Substitutions in a minibinder against a bacterial nucleotidyltransferase

The target is a bacterial nucleotidyltransferase, possibly a single domain of it.

Target sequence: MIDWATISLKEMAGFLSEELRKKGIDTVLVGGACVTIYSKNRYQSYDLDYVTYVDMRKVKKALGELGFREKDRYFQHEGCQWLVEFVSPPIAVGNESIQKFNDIITSLGTIKLLKPVDSVKDRLSSFYHWHDKQGLEQAINICLEQEIDFNELERWSIAEKQESKFKMFKELLNKRSRT

Starting binder: QTIFDKYTLEQIKEFLEQFGEGEKHLVVFAEQVFEEKDPEKRDQMVNAFYNLAEKYELYPKGEIPKEEPSR

Computed backbone of the complex, before any changes:
């Protein structure tokens, strides 16, 4: 039924979210796949990162029933380019809990994922704490395609003690937005 | 049965704040456990909390750090 060789990242995210939910496994899509979706493919991830509070033994069994095989820290279906990884809970950005999520409907199922502002915070966290300039570019790519509450980003960035890097982000974003 | 049945959130946070790296993740996690109203989801979260705490070698499952069951 699924054409594993041609399934898109977004379709795969919806399929897996829906099928795991049917098996009693609630998941949240995080990381680079959220950036791919919210930036409208300005950035392309090849990994689907999910968080779940469900026991990984149950998750592994469910993925096996769906035809996925475990390879190191990834799960993959034969012929599919998209890698699946489960990131440890809790679901947070820096030191703050995330309790509300977004839903995106696809032809293969509904994706539960970070809200756009939380995806920006997630990417900025990598820039703030690990000097990840790809994270900075990814945050910008989201902001170019999504309406983002910059007062909330500033509040959170100050709480993370990263006001100076927030200013760098804003300057770069403003420069990119003028074109 | 678990620390979430024996202690208040504030007590759990006070214990967790004694430990360095990794502690902040567990504090956020404990807050989420206390906010979860669905008993089945809460049980899943409690189990995941203990697995994370074990990964950081903070304490044995079922006890607050410094008051261990037999290990």
């Amino acid at each position: 039924m699924i054409d594993w060789a041609t399934i898109s990242l977004k379709e795969m995210a919806g399929f897996l979210s829906e099928e795991l939910r049917k098996k009693g496994i609630d998941t949240v899509l995080v990381g680079g796949a959220c950036v791919t979706i919210y930036s409208k493919n300005r950035y392309q991830s090849y990994d689907l990162d999910y968080v779940t509070y469900v026991d990984m033994r149950k998750v592994k069994k469910a993925l096996g029933e769906l035809g996925f095989r475990e390879k190191d820290r990834y799960f993959q279906h034969e012929g599919c380019q998209w890698l699946v990884e489960f990131v440890s809970p809790p679901i947070a950005v820096g030191n703050e809990s995330i309790q509300k999520f977004n839903d995106i409907i696809t032809s293969l199922g509904t994706i539960k994922l970070l809200k756009p502002v939380d995806s920006v915070k997630d990417r900025l966290s990598s820039f703030y704490h690990w000097h990840d300039k790809q994270g900075l570019e990814q945050a910008i790519n989201i902001c170019l395609e999504q309406e983002i509450d910059f007062n909330e980003l500033e509040r959170w960035s100050i709480a993370e003690k990263q006001e100076s890097k927030f200013k760098m982000f804003k300057e770069l974003l403003n420069k990119r937005s003028r074109t | 049965q678990t620390i979430f049945d024996k202690y208040t959130l504030e007590q759990i946070k006070e214990f967790l704040e004694q430990f360095g790296e990794g502690e902040k993740h567990l504090v956020v996690f404990a807050e989420q456990v206390f906010e979860e109203k669905d008993p089945e989801k809460r049980d899943q979260m409690v189990n995941a909390f203990y697995n994370l705490a074990e990964k950081y070698e903070l304490y044995p499952k079922g006890e607050i750090p410094k008051e261990e069951p037999s290990r």

All structures and outcomes here are computed by a structure prediction model rather than measured, and real binding may differ.

Q: Does K41H, in the binder's third helix, favour or disfavour binding to the target?

A: It is predicted to disfavour binding. K41 only grazes the target's D26, yet with histidine there the model finds no reliable placement for the binder. A long, positive lysine may suit the nearby acidic side chain better than a shorter, mostly neutral histidine, though such a faint contact is thin evidence. The starting design remains the current lead.

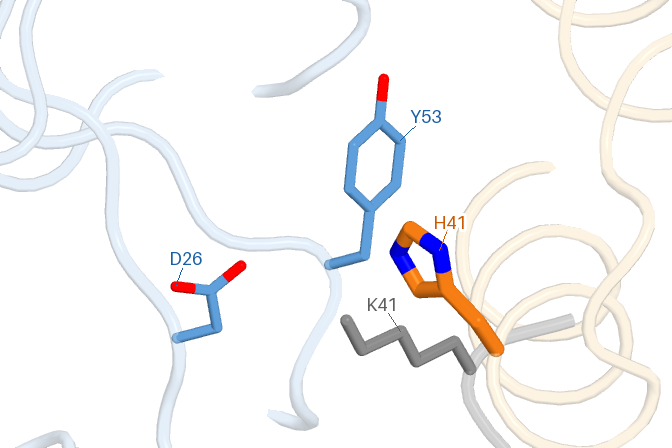
K41H is shown near the target's D26 and Y53, with the old side chain gray, the new one orange and target residues blue. Here and below, any dashes link polar atoms that lie close in one sampled model; the text goes by what most predictions agree on, which may be fewer bonds.

Q: How does Q44Y, also in the third helix, alter the way the binder recognises the target?

A: Predicted recognition worsens. Q44 lightly brushes the target's G24, Y53 and V54, and the tyrosine mutant has no convincing bound arrangement. A rigid aromatic ring may be harder to accommodate at this edge than a flexible glutamine. Q44 stays.

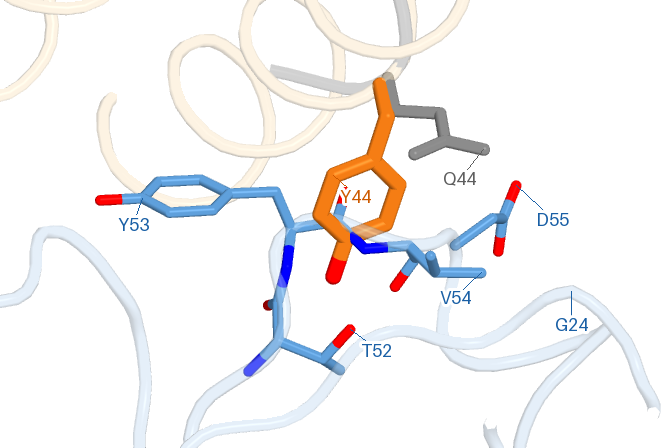
Q44Y is laid onto the earlier design's pose, near the target's G24, Y53 and V54.

Q: What is the binding outcome of V28N, in the binder's second helix?

A: A predicted reduction. V28 rests against the target's P90 and S97, whereas the asparagine mutant cannot be docked with confidence. Proline offers a nonpolar ring that suits a compact hydrocarbon side chain, and an amide of similar size probably gives up that fit without finding hydrogen bonds in return. Valine is retained.

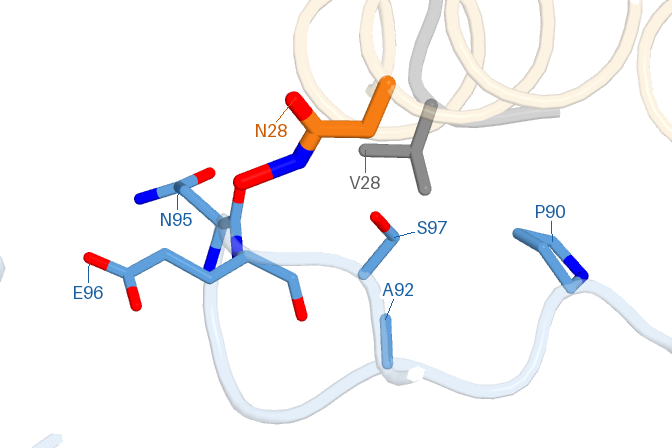
V28N is shown with the target's P90, N95 and S97 among its neighbours.

Q: Is the H25R mutant, altered in the second helix, worth pursuing for binding?

A: Yes, it is predicted to bind better. H25 hardly reaches the target's P90, but R25 lies against that ring and hydrogen-bonds to the backbone of the target's P89. Arginine seems well suited to a proline-rich loop: its long stem can cover nonpolar surface while its tip donates a hydrogen bond to a backbone carbonyl. This mutant becomes the current lead.

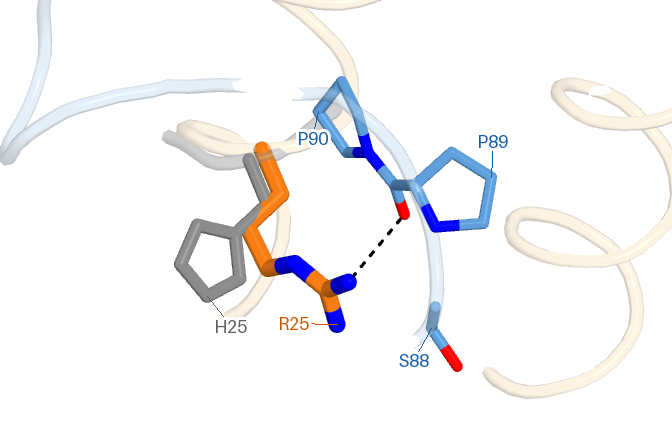
H25R is shown beside the target's S88, P89 and P90.

Q: What is the binding consequence of making V28A and F29W together in the second helix?

A: Greatly reduced binding is predicted. In the current lead, V28 contacts the target's P90, N95 and S97, while F29 sits against its Y53, P89 and P90. The double mutant has no dependable pose. Alanine may leave a gap and tryptophan may crowd the neighbouring rings, but the two effects cannot be separated. Neither substitution is kept.

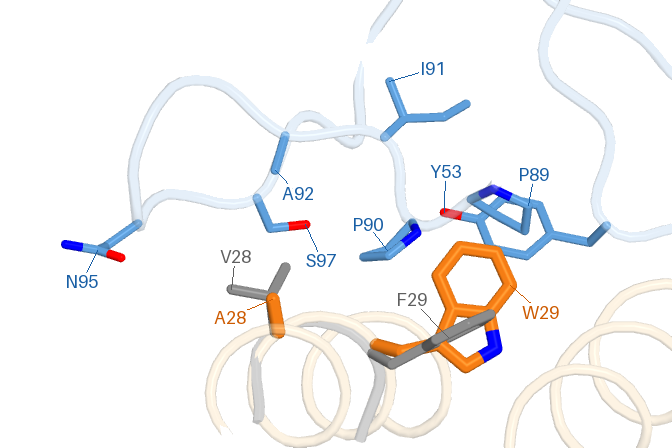
V28A and F29W are laid onto the earlier design's pose, near the target's Y53, P89, P90, N95 and S97.

Q: Is M45L, in the third helix, good or bad news for binding?

A: Bad news: predicted binding suffers badly. M45 lies against the target's Y53, and with leucine the model no longer settles on a complex. Both side chains are hydrophobic, so shape is the likelier issue. Methionine is unbranched and flexible, and its sulfur interacts well with aromatic rings, features that leucine lacks. M45 stays.

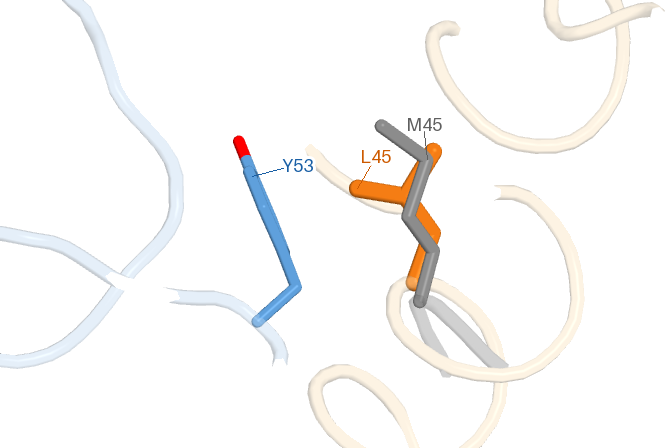
M45L is laid onto the earlier design's pose beside the target's Y53.

Q: Does T2N, in the loop at the binder's N-terminus, favour or disfavour binding?

A: It does neither, according to the prediction. Neither threonine nor asparagine makes a lasting contact with the target, so exchanging these small polar residues has little to act on. The current lead keeps T2.

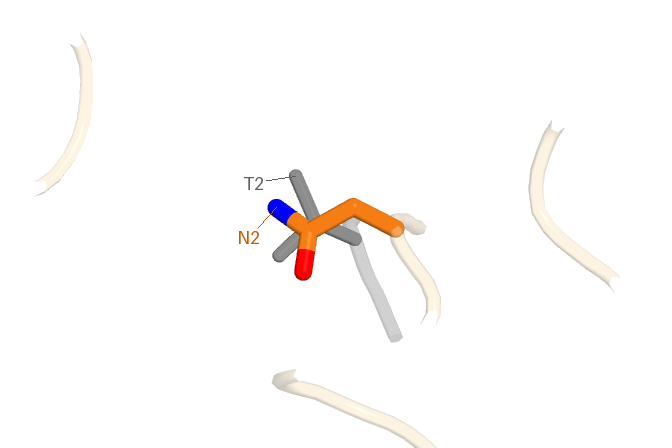
T2N is shown with no target residue close enough to be drawn.

Q: How does Q32F, in the second helix, alter recognition of the target?

A: Predicted recognition worsens sharply. Q32 hydrogen-bonds to the target's Y53 and S97 and to the backbone of its I91, and also presses against S97. With phenylalanine, no trustworthy binding mode emerges. The ring cannot make those bonds and, perhaps more importantly, may be too bulky for the space between these residues. The substitution is dropped.

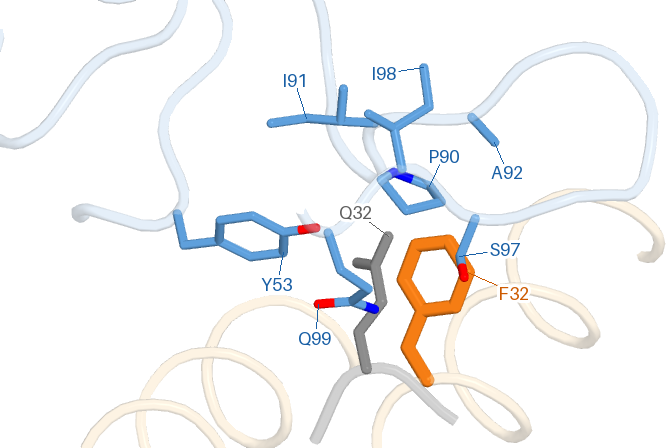
Q32F is shown among target residues including Y53, I91 and S97.

Q: What is the binding outcome of M45V?

A: A large predicted reduction. The contact between the binder's M45 and the target's Y53 again gives way to an uncertain pose. Valine is shorter than leucine and branches closer to the backbone. That both fare so poorly suggests this position needs methionine's reach and flexibility as well as its hydrophobicity. The current lead is unchanged.

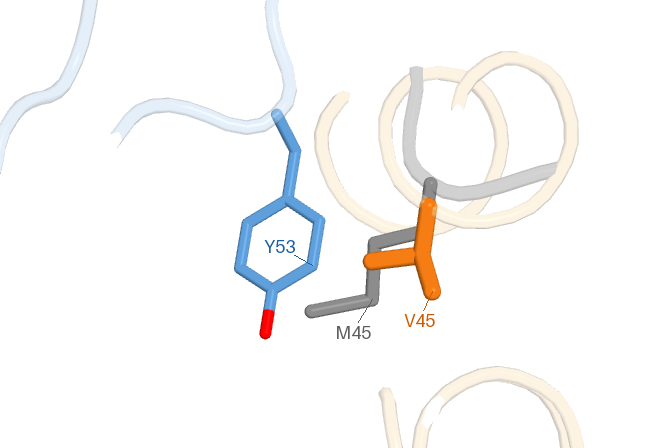
M45V is laid onto the earlier design's pose next to the target's Y53.

Q: Is the mutant combining K24G in the second helix with A53L in the third worth pursuing?

A: Yes, it is expected to bind better. The binder's position 24 just skims the target's N95 as either lysine or glycine, and its position 53 has no stable target contact as either alanine or leucine. The contacts therefore do not explain the gain. An effect on the binder's own fold is possible, but neither substitution can be credited alone. Both enter the current lead.

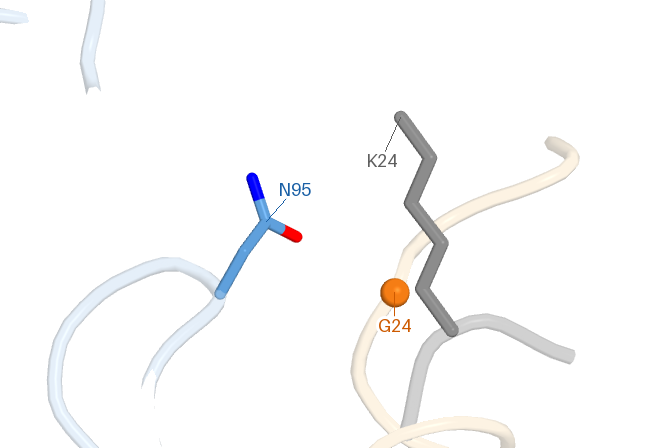
K24G is shown near the target's N95.

Q: What is the binding consequence of Q32V?

A: Predicted binding is essentially unaltered. The binder's Q32 hydrogen bonds to the target's Y53, S97 and I91 backbone disappear, and V32 instead nestles against Y53. A small nonpolar contact apparently makes up for the polar network. This suggests that phenylalanine's difficulty here has more to do with bulk than with missing hydrogen bonds. With no clear gain, the current lead keeps Q32.

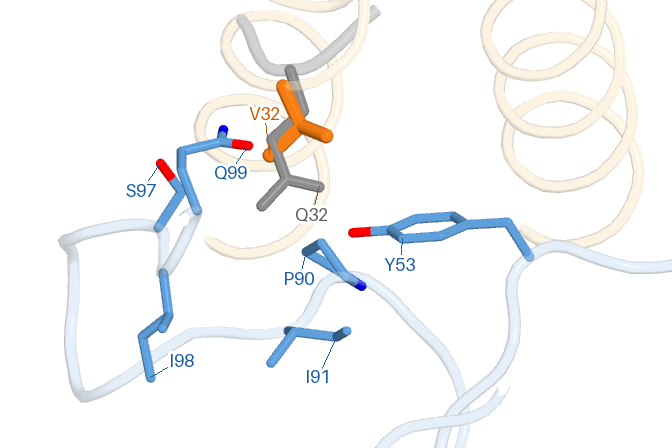
Q32V is shown with the target's Y53, I91 and S97 nearby.

Q: Is F29I, together with E68M in the fourth helix, good or bad news for binding?

A: Bad news: predicted binding drops steeply. F29 contacts the target's Y53, P89 and P90, E68 has no persistent partner on the target, and the mutant cannot be placed reliably. Losing a flat aromatic face against tyrosine and proline rings is the more obvious suspect, although E68M may contribute. Both are discarded.

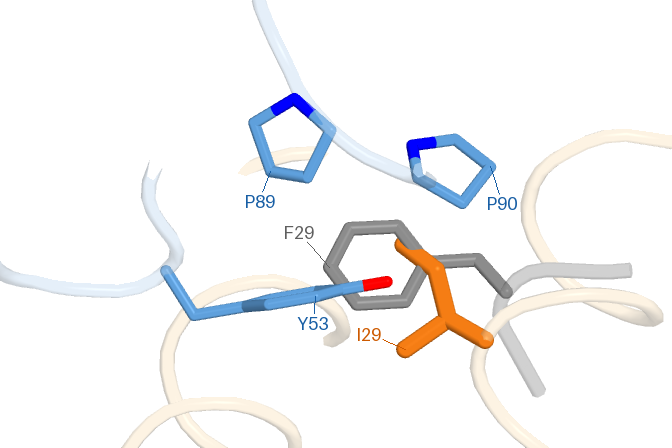
F29I is shown beside the target's Y53, P89 and P90.

Q: Does the pairing of G24S and F29L favour or disfavour binding?

A: It is predicted to disfavour binding. The binder's S24, like its glycine, only grazes the target's N95. L29 keeps the contact with the target's P90 but loses Y53 and P89, and the binder shifts. Its Q44, A48 and P69 now meet the target's Y53, P89 and S126 respectively, while its Q32 loses the hydrogen bonds to the target's S97 and I91 backbone. The new contacts apparently do not compensate, though blame cannot be assigned to one substitution. Neither is carried forward.

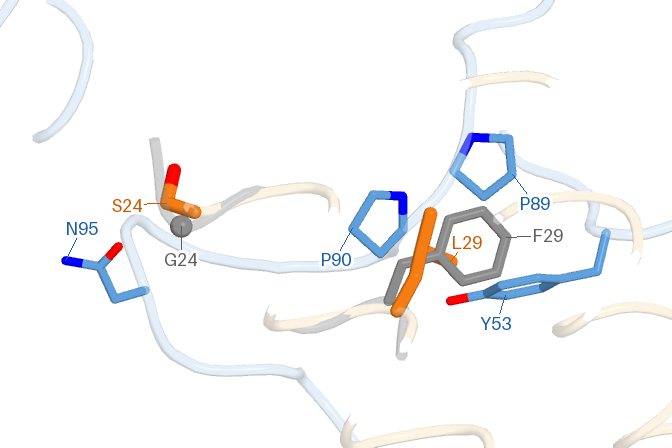
G24S and F29L are shown with the target's Y53, P89, P90 and N95.

Q: How does V28Y alter the way the binder recognises the target?

A: Predicted recognition becomes much worse. In the current lead, V28 tucks against the target's N95 and S97, and with tyrosine the model finds no credible complex. The ring is probably too large to sit so close to this loop. Taken with V28N, this points to a need for a side chain that is both compact and nonpolar. V28 stays.

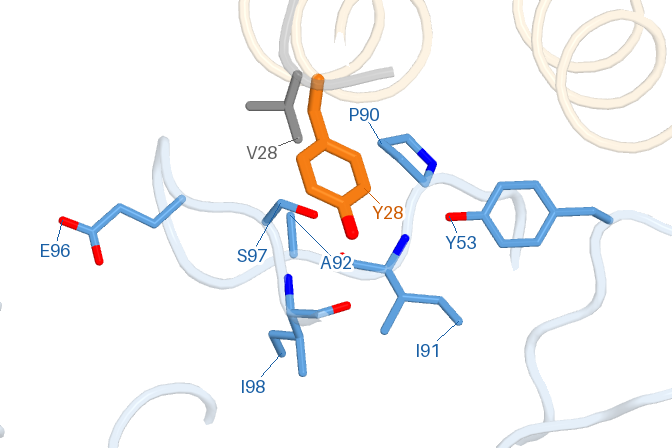
V28Y is laid onto the earlier design's pose, near the target's P90, A92, E96 and S97.

Q: What is the binding outcome of F29L on its own?

A: A large predicted reduction. L29 still touches the target's Y53 and P90 but no longer P89. The binder's Q44 gains contact with the target's Y53 and V54, and its A48 with P89, while its Q32 loses the hydrogen bond to the target's I91 backbone and its packing against S97. With the substitution isolated, leucine appears a poor stand-in for the broad aromatic ring. The contacts do not reveal why the loss is milder alongside G24S. F29 is retained.

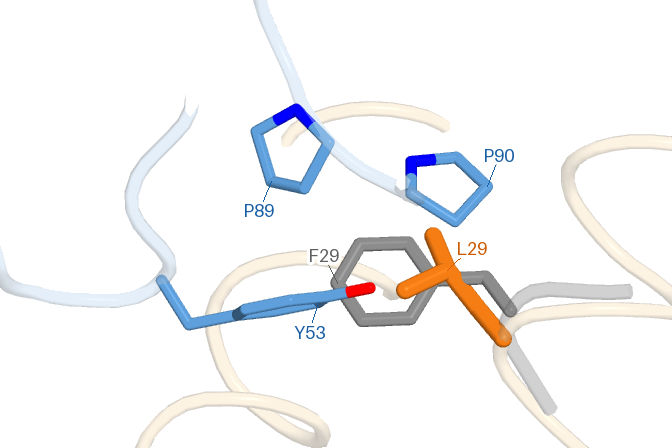
F29L is shown against the target's Y53, P89 and P90.

Q: Is the E31K mutant, altered in the second helix, worth pursuing for binding?

A: Yes, the model expects it to bind better. Neither glutamate nor lysine holds a steady contact with the target, so direct contacts do not account for the result. Reversing the charge could act through longer-range electrostatics or within the binder itself, but that is conjecture. K31 joins the current lead.

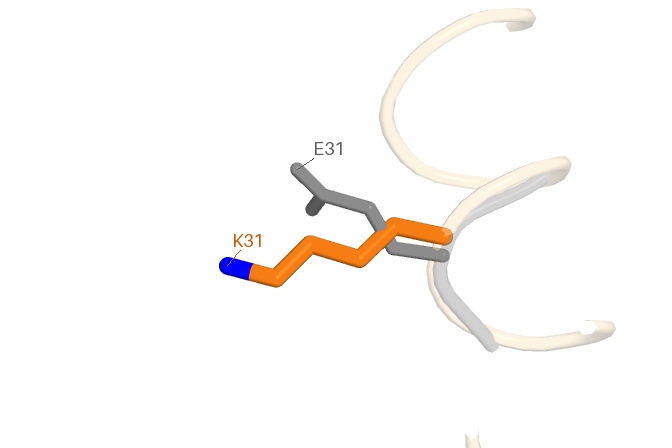
E31K is shown with no target residue near enough to be drawn.

Q: What is the binding consequence of combining K6I, P60M, P69L and S70N?

A: Enhanced binding is predicted. Position 6, in a binder loop, and position 60, in the third helix, have no steady target contact before or after. In the fourth helix, P69 and S70 also have none, but L69 now brushes the target's S88 and N70 forms a backbone-to-backbone hydrogen bond with it. The binder's neighbouring R71 also bonds to S88 through the backbone and lies against the target's R73.

Removing a rigid proline may free the tail to settle along the target, although no single substitution can claim the gain. All four enter the current lead.

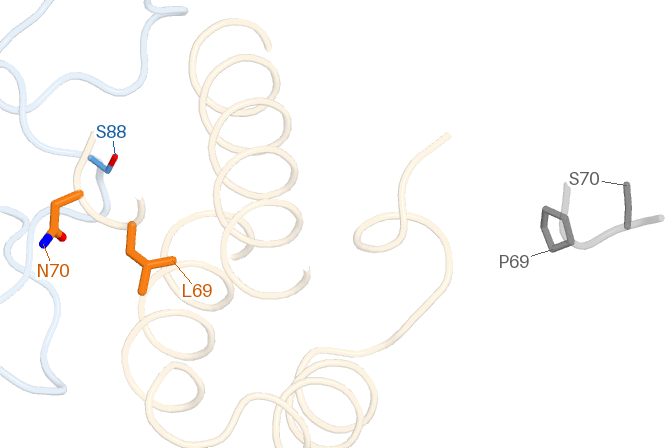
P69L and S70N are shown near the target's S88, with the old binder laid onto the new pose.

Q: In this current lead, is F29L good or bad news for binding?

A: Bad news: predicted binding falls heavily. L29 holds on to the target's P90 but loses Y53 and P89. The binder's V28, Q44 and A48 pick up contacts with the target's P90, Y53 and P89 respectively, while its Q32 loses the hydrogen bonds to the target's S97 and I91 backbone. The added tail contacts evidently do not make the aromatic ring dispensable, and F29 stays.

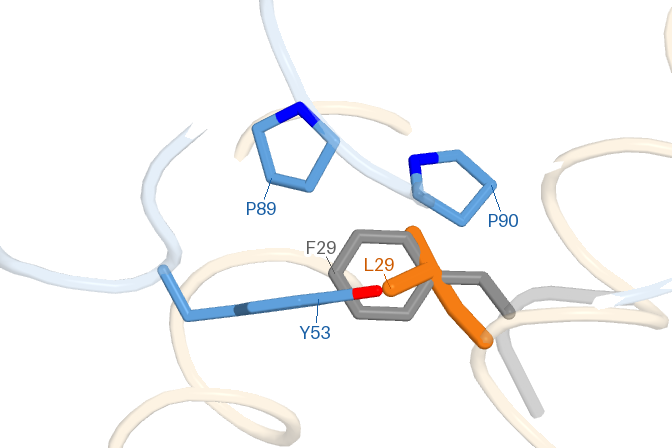
F29L is shown in the updated binder, beside the target's Y53, P89 and P90.

Q: Which design is best overall?

A: The current lead, carrying K6I, K24G, H25R, E31K, A53L, P60M, P69L and S70N. It is predicted to bind far better than the starting design, and its interface is modelled with confidence.

Final binder: QTIFDIYTLEQIKEFLEQFGEGEGRLVVFAKQVFEEKDPEKRDQMVNAFYNLLEKYELYMKGEIPKEELNR

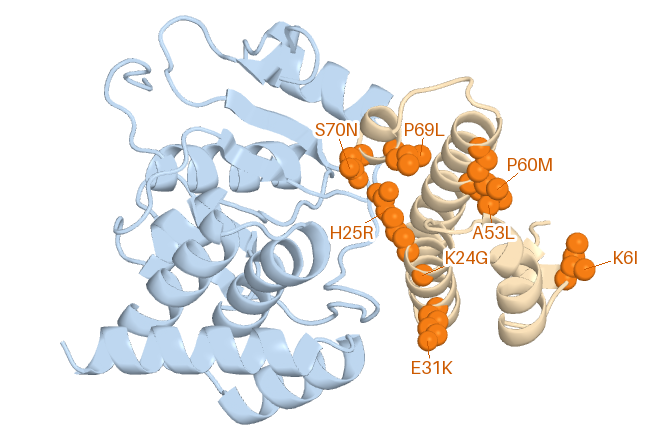
The whole final complex is shown with the target pale blue, the binder pale orange and the side chains that differ from the start as orange spheres.

Q: What does this target want from a binder?

A: The predictions favour close shape matching around the target's Y53 and its loop from S88 to Q99. On the binder, they favour phenylalanine at 29 against the target's Y53, P89 and P90, flexible methionine at 45 against Y53, and compact, nonpolar valine at 28 against N95 and S97. Arginine at 25 covers the target's P90 and, in the final design, hydrogen-bonds to the backbone of S88 and P89. Position 32 accepts either a hydrogen-bonding glutamine or a small nonpolar valine.

At the edges, the binder's E35 hydrogen-bonds to the target's Q99, though it is never varied, and its N70 and R71 make backbone bonds to the target's S88, even though R71 sits near the like-charged target R73. K31 and the pair G24 and L53 in the binder are favoured for reasons the contacts leave open.

The predictions argue against bulky aromatics at binder positions 28, 32 and 44, asparagine at 28, histidine at 41, leucine or valine at 45, and giving up the phenylalanine at 29, even for another hydrophobic side chain.